Researcher: The target is riboflavin kinase from Thermogladius: MIALTGRVVSGLGEGALYVDLYRVFFIKYLEIDPFPGTLNIEVDNPVYVSEVLGMINPVRIPPPRPGLGGVLAYPGLIHNLRVYVVRPEKTNHPPRIVEIVSERYLRGYLRLKDGDPVTVVLLA

The starting nanobody, numbered sequentially along its chain: QVQLQESGGGLVQAGGSLRLSCAASGITSSSYTLAWYRQTPGKQRERIAIILNSGTTFYVDSVKGRFTISRDDAKNTMYLQMNSLIPEDTAVYYCNLTINREYYREEFWGRGTQVTVSS

Predicted starting complex, target first:
């Protein structure tokens, strides 16, 4: 069992913009119609998180149009909810903020607030 | 309140065709997403087709090439044309409508219509 744990942090609304820009490709490649937004969690050890994700074969989402980058999507579960951990394909440093995409508005559905612990069980 | 009502289900022989309709009322947003789901007993409900306001469509592999989703926003009606039916298509079919709000996704379901494909 491979899992990531972090604490909920507020985004600046930029996750909604990114999810909306990639919506068609999330439907095509992940077979989900994502809620326009991300659940963001801050992890204690981003290097460890990158090593863990490196052991999992992601769904590779190509750029949907010129000027946008590719995305790596790692399937997972929060409780019984199917989610995806998403990362830019072209990044050189491990991000401290892990972005999670779902068909549900995860903060509302799970009644999460800033600082709450969240565990994502990754699917191999 | 959004209400959805499916029609057009029934019994059909394998290789045949059916057209499902979903009539919607009470829609309060100009932007909404429509989908068809199906469910067989003992299994999870599966989304098989989705259509966006733009007219863009997506299908699961098991129905691709045989089923066509369409929408007529002037009539607030969605359709599923089902061709080359096989017994594995036997299920209850549900229409689904979603509206994205700032902090919430509203989701509405029809009560379902039975499709039975006999060999």
């Amino acid at each position: 069992m491979i899992a990531l744990t972090g604490r909920v942090v507020s985004g600046l609304g930029e996750g909604a913009l990114y999810v909306d820009l990639y919506r068609v490709f999330f439907i095509k490649y992940l077979e989900i119609d994502p809620f326009p937004g991300t659940l963001n969690i801050e992890v204690d050890n981003p290097v460890y998180v990158s090593e863990v994700l490196g052991m999992i074969n992601p769904v590779r989402i190509p750029p949907p149009r010129p000027g946008l980058g590719g995305v790596l999507a790692y399937p997972g579960l929060i409780h019984n909810l199917r989610v995806y951990v998403v990362r830019p394909e072209k990044t050189n440093h491990p991000p401290r903020i892990v972005e999670i995409v779902s068909e549900r508005y995860l903060r509302g559905y799970l009644r999460l607030k800033d600082g709450d612990p969240v565990t994502v069980v990754l699917l191999a | 309140q959004v209400q959805l009502q499916e029609s057009g289900g029934g019994l059909v022989q394998a290789g045949g065709s059916l057209r499902l309709s979903c009539a919607a009322s009470g829609i309060t947003s100009s932007s909404y997403t429509l989908a068809w789901y199906r469910q067989t007993p003992g299994k999870q409900r599966e989304r098989i087709a989705i259509i966006l306001n733009s007219g863009t469509t997506f299908y699961v592999d098991s129905v691709k090439g045989r089923f066509t989703i369409s929408r007529d926003d002037a009539k607030n009606t969605m359709y599923l044309q089902m061709n080359s039916l096989i017994p594995e298509d036997t299920a209850v079919y549900y229409c689904n409508l979603t509206i994205n709000r700032e902090y919430y996704r509203e989701e509405f379901w029809g009560r379902g219509t039975q499709v039975t494909v006999s060999s």

Modeller: Every structure and every effect on binding here comes from computation rather than experiment.

Researcher: What does R105Q do in the nanobody's CDR3?

Modeller: It is predicted to bind worse. A positive side chain becomes neutral, but neither version docks reliably, so no contact can explain it. The starting nanobody remains the parent sequence, the one we build on.

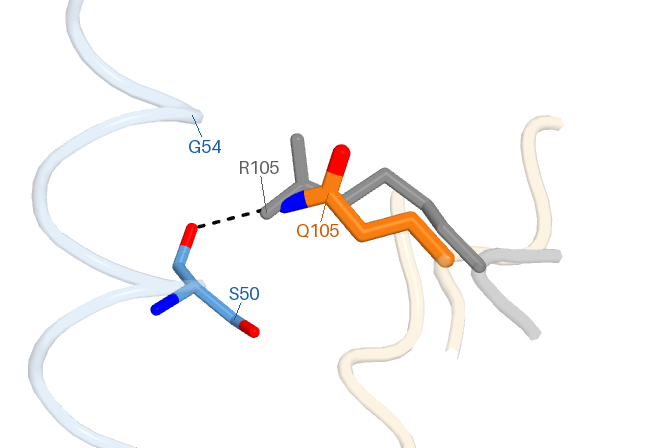
R105Q near target Ser50 and Gly54, with the old binder overlaid on the new pose, the old side chain gray, the new one orange and target residues blue. These views use one predicted model apiece and draw its polar contacts as dashes; the text follows the consensus of the predictions, so the two can differ.

Researcher: And T33K, in CDR1?

Modeller: That design underperforms in silico and is dropped. Lysine adds length and charge, but the binder's placement is still too uncertain to say why that matters.

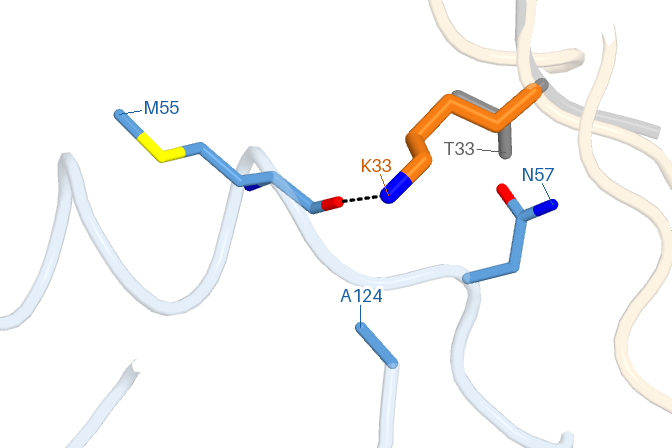
T33K near target Met55, Asn57 and Ala124, with the old binder overlaid on the new pose.

Researcher: What about I50R and F58L together in CDR2?

Modeller: The pair is predicted to destabilize the complex, so neither stays. One adds a charge and the other removes a ring. With no dependable pose, their effects can't be told apart.

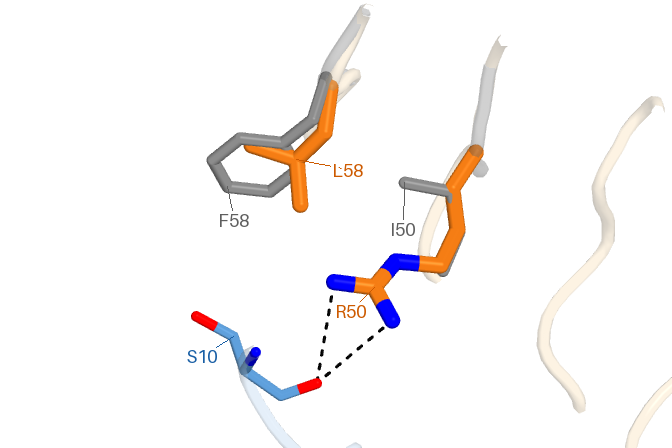
I50R and F58L with target Ser10, the old binder overlaid on the new pose.

Researcher: How does L52F fare in the same loop?

Modeller: It is predicted to bind worse, and Leu52 stays. Phenylalanine is bulkier and stiffer, though the docking remains too doubtful to point to a clash.

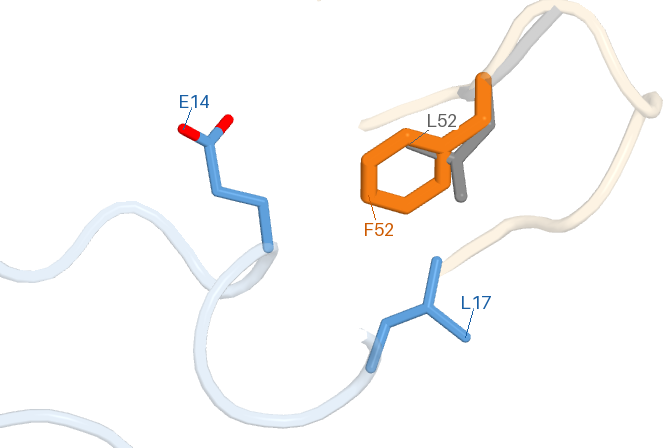
L52F near target Glu14 and Leu17, with the old binder overlaid on the new pose.

Researcher: And F58W on its own?

Modeller: It underperforms in silico. The larger ring brings no trustworthy binding mode, so the cause is unclear and the parent sequence is unchanged.

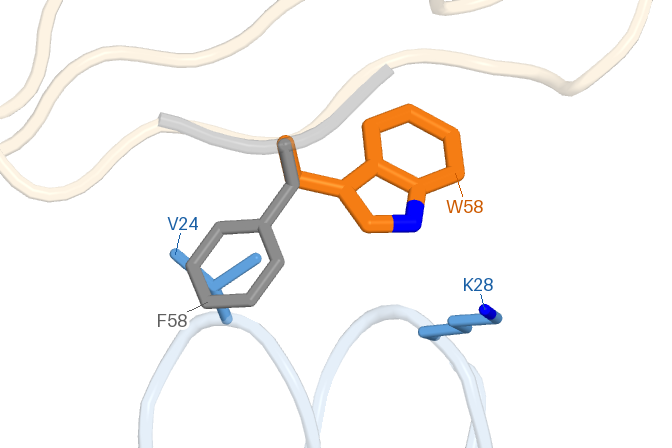
F58W near target Val24 and Lys28, with the old binder overlaid on the new pose.

Researcher: What happens with T56D, also in CDR2?

Modeller: This design is predicted to bind better and becomes the parent sequence. The nanobody now settles into a credible pose, with its Asp56 grazing Val24 on a target helix. So light a touch hardly explains the gain.

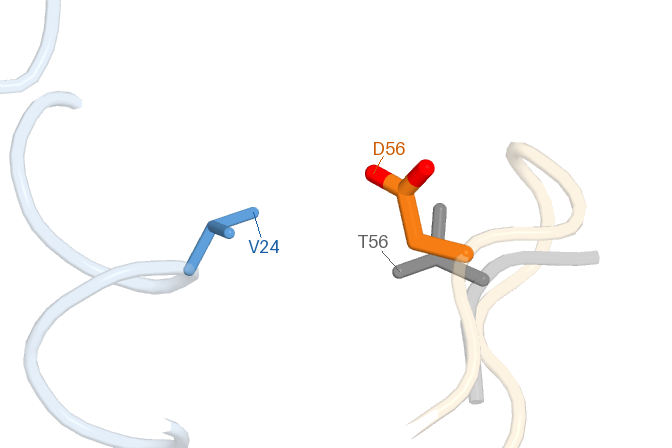
T56D beside target Val24.

Researcher: Suppose CDR3 takes both Y103D and R105F.

Modeller: That is predicted to bind far worse, and we keep neither. In the parent sequence, binder Tyr103 rests on target Tyr105. Binder Arg105 forms a salt bridge with target Asp33, packs against Asp33 and Phe35, and hydrogen-bonds to the backbone of Asp33, Pro34 and Glu103. After the replacements, no reliable pose remains. Phenylalanine can't supply those polar bonds, but either change could be responsible.

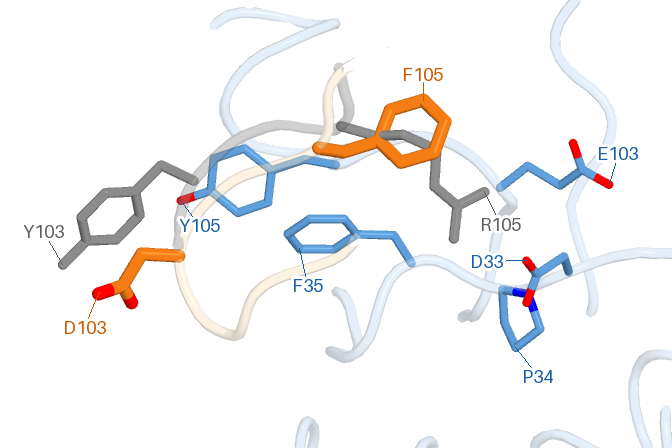
Y103D and R105F overlaid on the earlier pose, with target Asp33, Pro34, Phe35, Glu103 and Tyr105.

Researcher: What about Y103H alone?

Modeller: Predicted binding is about the same. Histidine lies against target Tyr105 as tyrosine does, suggesting that either flat ring serves. The parent sequence keeps Tyr103.

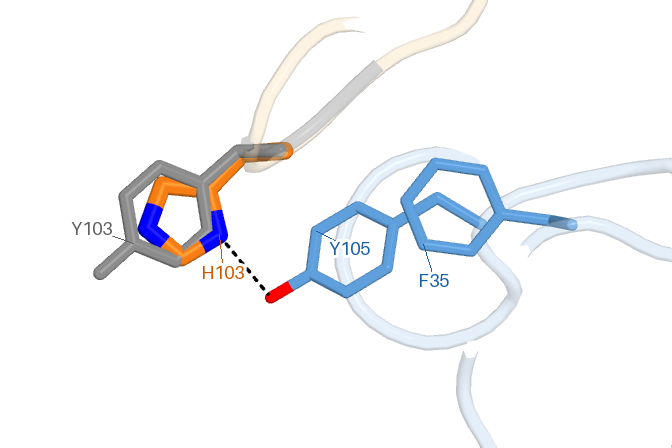
Y103H beside target Phe35 and Tyr105.

Researcher: Back in CDR2, what does L52S do?

Modeller: It is predicted to stabilize the complex greatly, and we carry it forward. Leucine packs against target Ile27, whereas serine only brushes Val24 and Arg65, and the pose shifts. The binder's framework Arg47 trades its salt bridge with target Glu103 for one with Asp33, though it also nears the like-charged Arg23. Binder Ser31 gains a hydrogen bond to target Asp20, while binder Thr33 and Ile50 lose their contacts with Arg23 and Asp33, respectively. The smaller side chain probably lets the whole nanobody seat differently.

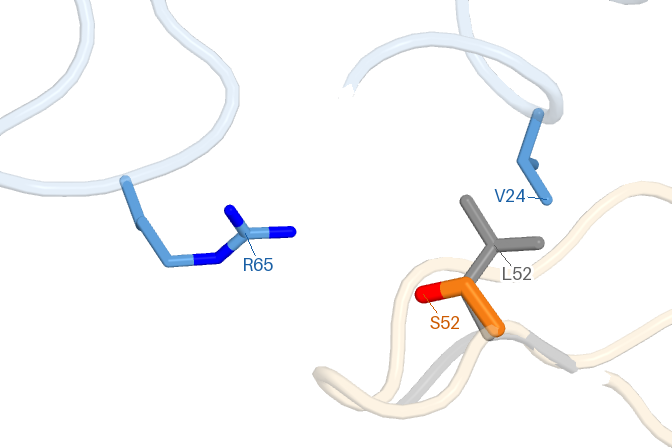
L52S near target Val24 and Arg65, with the old binder overlaid on the new pose.

Researcher: How does Y103H behave on this parent sequence?

Modeller: It again performs about equally in silico. Tyrosine's packing on target Tyr105 gives way to light contacts with Phe35, Pro36 and Tyr105, apparently an even trade. Binder Tyr103 stays.

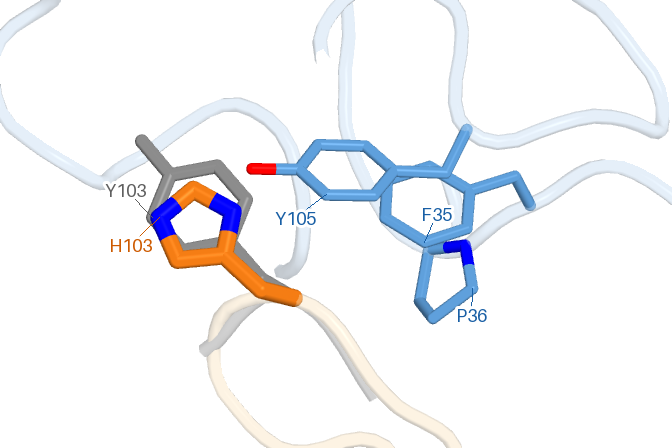
Y103H beside target Phe35, Pro36 and Tyr105.

Researcher: And reversing a CDR3 charge with R105D?

Modeller: That is predicted to destabilize the complex severely, so it is dropped. Although close to the target's positive Arg23, the arginine packs on it and on Pro36, pairs with Asp33 and hydrogen-bonds to the Pro34 backbone. With aspartate, the docking becomes unreliable. A short acid would lack that reach and would probably repel Asp33.

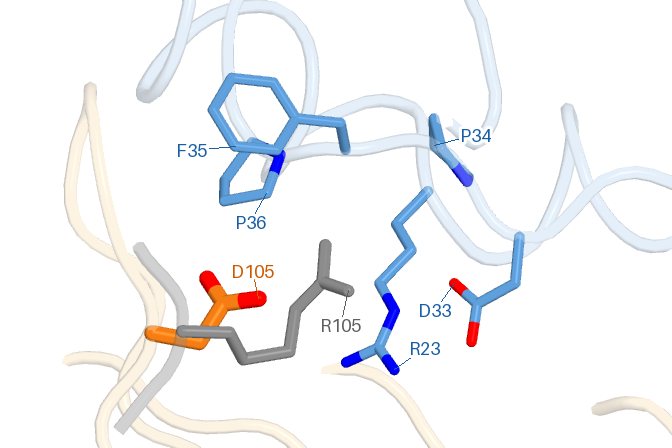
R105D overlaid on the earlier pose, with target Arg23, Asp33, Pro34, Phe35 and Pro36.

Researcher: What about N100D in the same loop?

Modeller: It is predicted to bind worse. Binder Asn100 hydrogen-bonds to target Asp20 and packs against Asp20 and Pro36. Aspartate keeps the Pro36 contact but sets one negative charge beside another. Since the shape hardly changes, repulsion is the likely cause. We don't keep it.

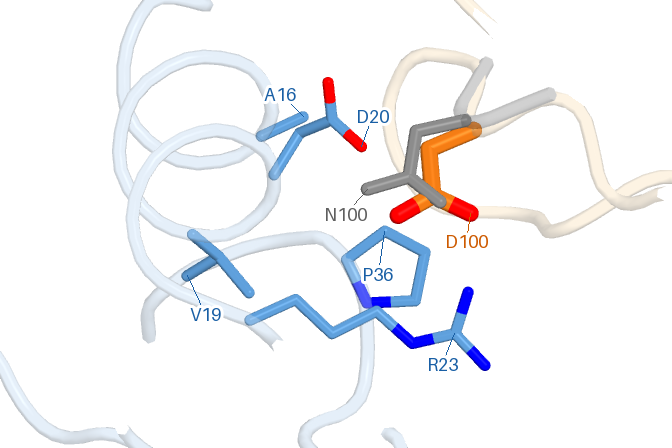
N100D among target Ala16, Val19, Asp20, Arg23 and Pro36.

Researcher: And N100V?

Modeller: Valine outperforms asparagine in silico and joins the parent sequence. It packs on target Asp20 and Pro36 without the hydrogen bond. Binder Ser31 also loses its bond to Asp20, while binder Arg105 gains a salt bridge there. A compact nonpolar group seems to suit the proline, and may leave Asp20 free for a charged partner.

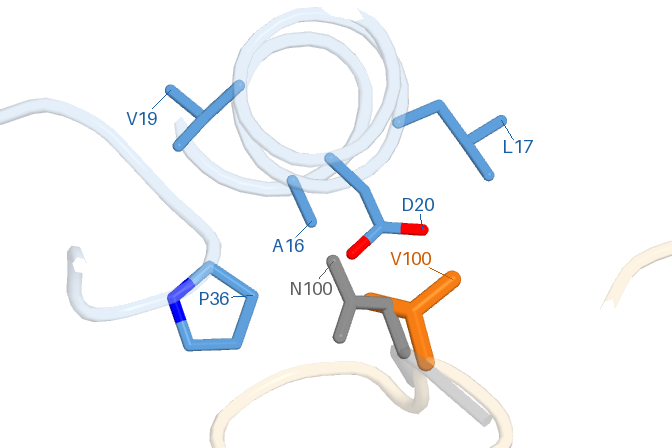
N100V among target Ala16, Leu17, Val19, Asp20 and Pro36.

Researcher: Next door, what does R101S do?

Modeller: The design is predicted to bind much worse, so Arg101 stays. Its own contacts explain little: arginine just grazes target Pro36, and serine grazes Ala16. Elsewhere, binder Glu102 gains packing on target Gly13, but binder Tyr103 leaves target Tyr105 and binder Arg105 loses its bridge to Asp20. Arg101 may help hold CDR3 in shape.

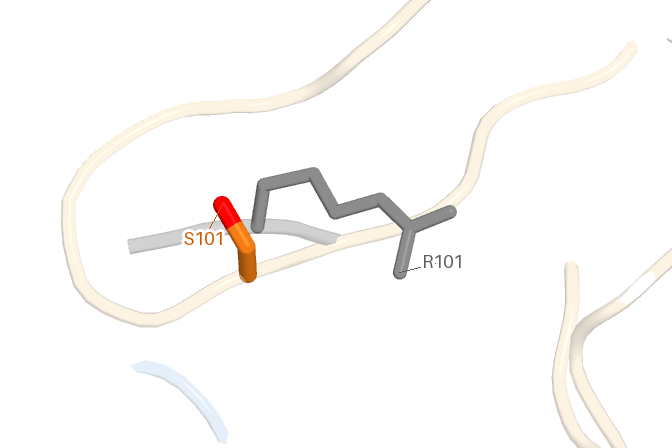
R101S, with no target residue close enough to be drawn.

Researcher: How about D56F in CDR2 with Y103N in CDR3?

Modeller: Together they underperform by a wide margin in silico, and both are dropped. Binder Asp56 packs on target Val24 and Phe25, while phenylalanine meets only Phe25. Binder Tyr103 packs on target Phe35 and Tyr105, which asparagine scarcely reaches. Both sites lose packing, so the cost can't be assigned to one.

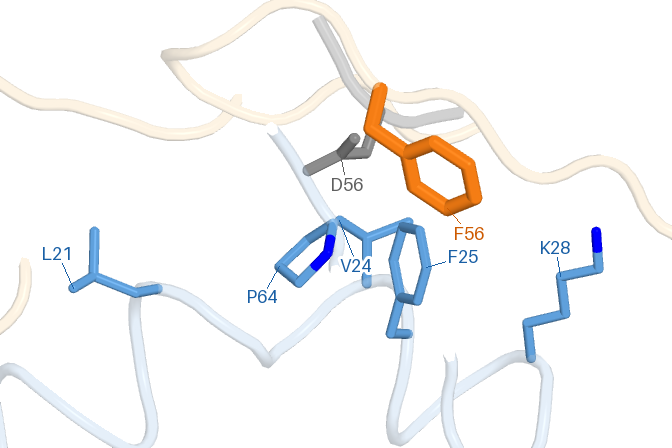
D56F among target Leu21, Val24, Phe25, Lys28 and Pro64.

Researcher: What if R105G removes that CDR3 side chain altogether?

Modeller: It is predicted to bind far worse, and the arginine stays. In the parent sequence it bridges target Asp20 and Asp33, packs on Arg23 and Pro36, and bonds to the Pro34 backbone. Glycine offers none of this, and the pose becomes uncertain. With no acid introduced, this suggests that losing the arginine is costly in itself.

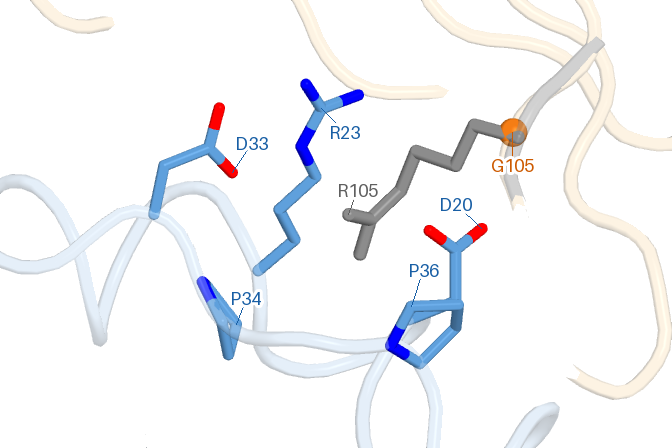
R105G overlaid on the earlier pose, with target Asp20, Arg23, Asp33, Pro34 and Pro36.

Researcher: And S54W in CDR2 combined with Y104G in CDR3?

Modeller: The combination is predicted to stabilize the complex, and both enter the parent sequence. Binder Ser54 hydrogen-bonds to and packs on target Arg65. Tryptophan gives up that bond but spreads over Asp20, Leu21 and Arg65. At binder position 104, tyrosine only skims target Pro36, and glycine skims Phe35 and Pro36. Binder Asp56 gains a salt bridge with Arg65, while binder Arg105 loses the one with Asp33. Broader packing could help, but neither replacement is tested alone.

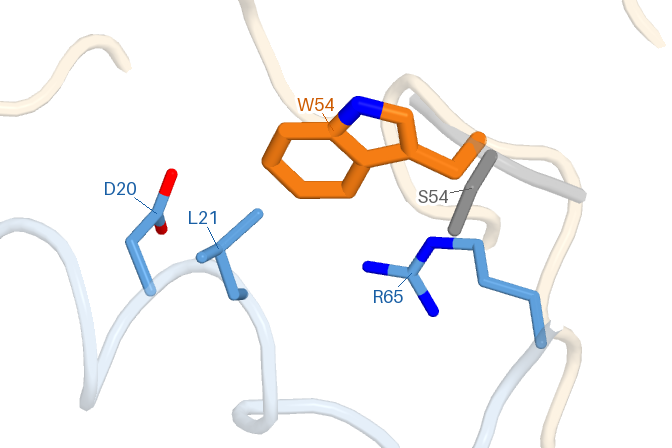
S54W beside target Asp20, Leu21 and Arg65.

Researcher: What does W54S do alongside D56Y in CDR2?

Modeller: That design is predicted to bind far worse and is set aside. Serine at 54 keeps only the packing on target Arg65, losing Asp20 and Leu21. Tyrosine at 56 still meets Phe25 but loses Val24 and the Arg65 salt bridge. Binder Ser52 picks up packing on Val24, evidently too little to compensate. Either replacement, or both, could account for the drop.

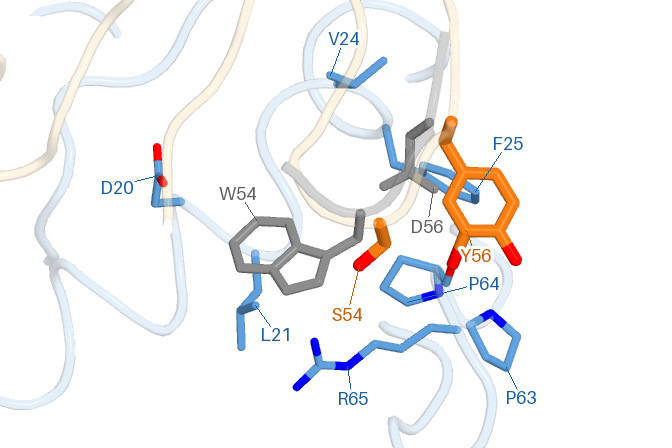
W54S and D56Y among target Asp20, Leu21, Val24, Phe25, Pro64 and Arg65.

Researcher: Which design comes out best overall?

Modeller: The one carrying L52S, S54W, T56D, N100V and Y104G. It has a well-defined modelled interface and is predicted to bind far better than the start.

Its sequence is: QVQLQESGGGLVQAGGSLRLSCAASGITSSSYTLAWYRQTPGKQRERIAIISNWGDTFYVDSVKGRFTISRDDAKNTMYLQMNSLIPEDTAVYYCNLTIVREYGREEFWGRGTQVTVSS

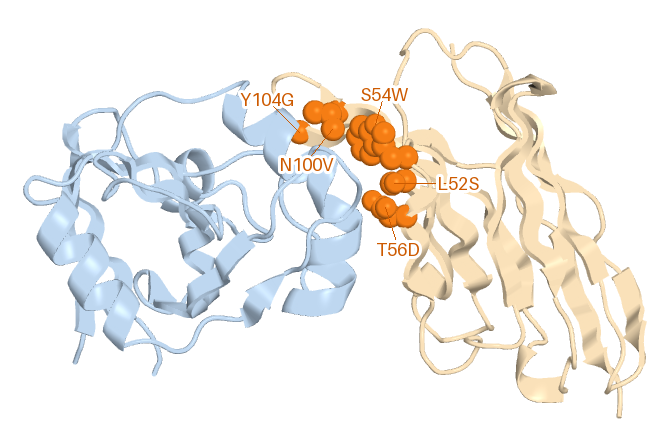
The whole final complex, with the target pale blue, the binder pale orange and side chains that differ from the start as orange spheres.

Researcher: So what does this target want from a binder?

Modeller: The predictions favor covering the target's helical face from Asp20 to Lys28, together with the loops at Asp33 to Pro36 and at Arg65.

In CDR3, they favor a long, positive arginine at binder position 105, reaching target Asp20 and the Pro34 backbone, and a small nonpolar valine at 100 against Asp20 and Pro36. Arg101 seems to give indirect support, and either tyrosine or histidine serves at 103. Binder Thr98 hydrogen-bonds to target Arg23, and framework Arg47 pairs with target Asp33.

In CDR2, they favor a small residue at 52 and an aspartate at 56, which meets target Val24, Phe25 and Arg65. Binder Ile50 covers target Val24, and binder Phe58 lies on Ile27 and Lys28. Tryptophan at 54 adds broad packing, though its predicted benefit appears only together with Gly104.

They disfavor acids at binder positions 100 and 105, which face target aspartates, as well as giving up Arg101 or Arg105 or adding bulk at 52. Aromatics at 56 also look unfavorable, although they only ever come with a second replacement.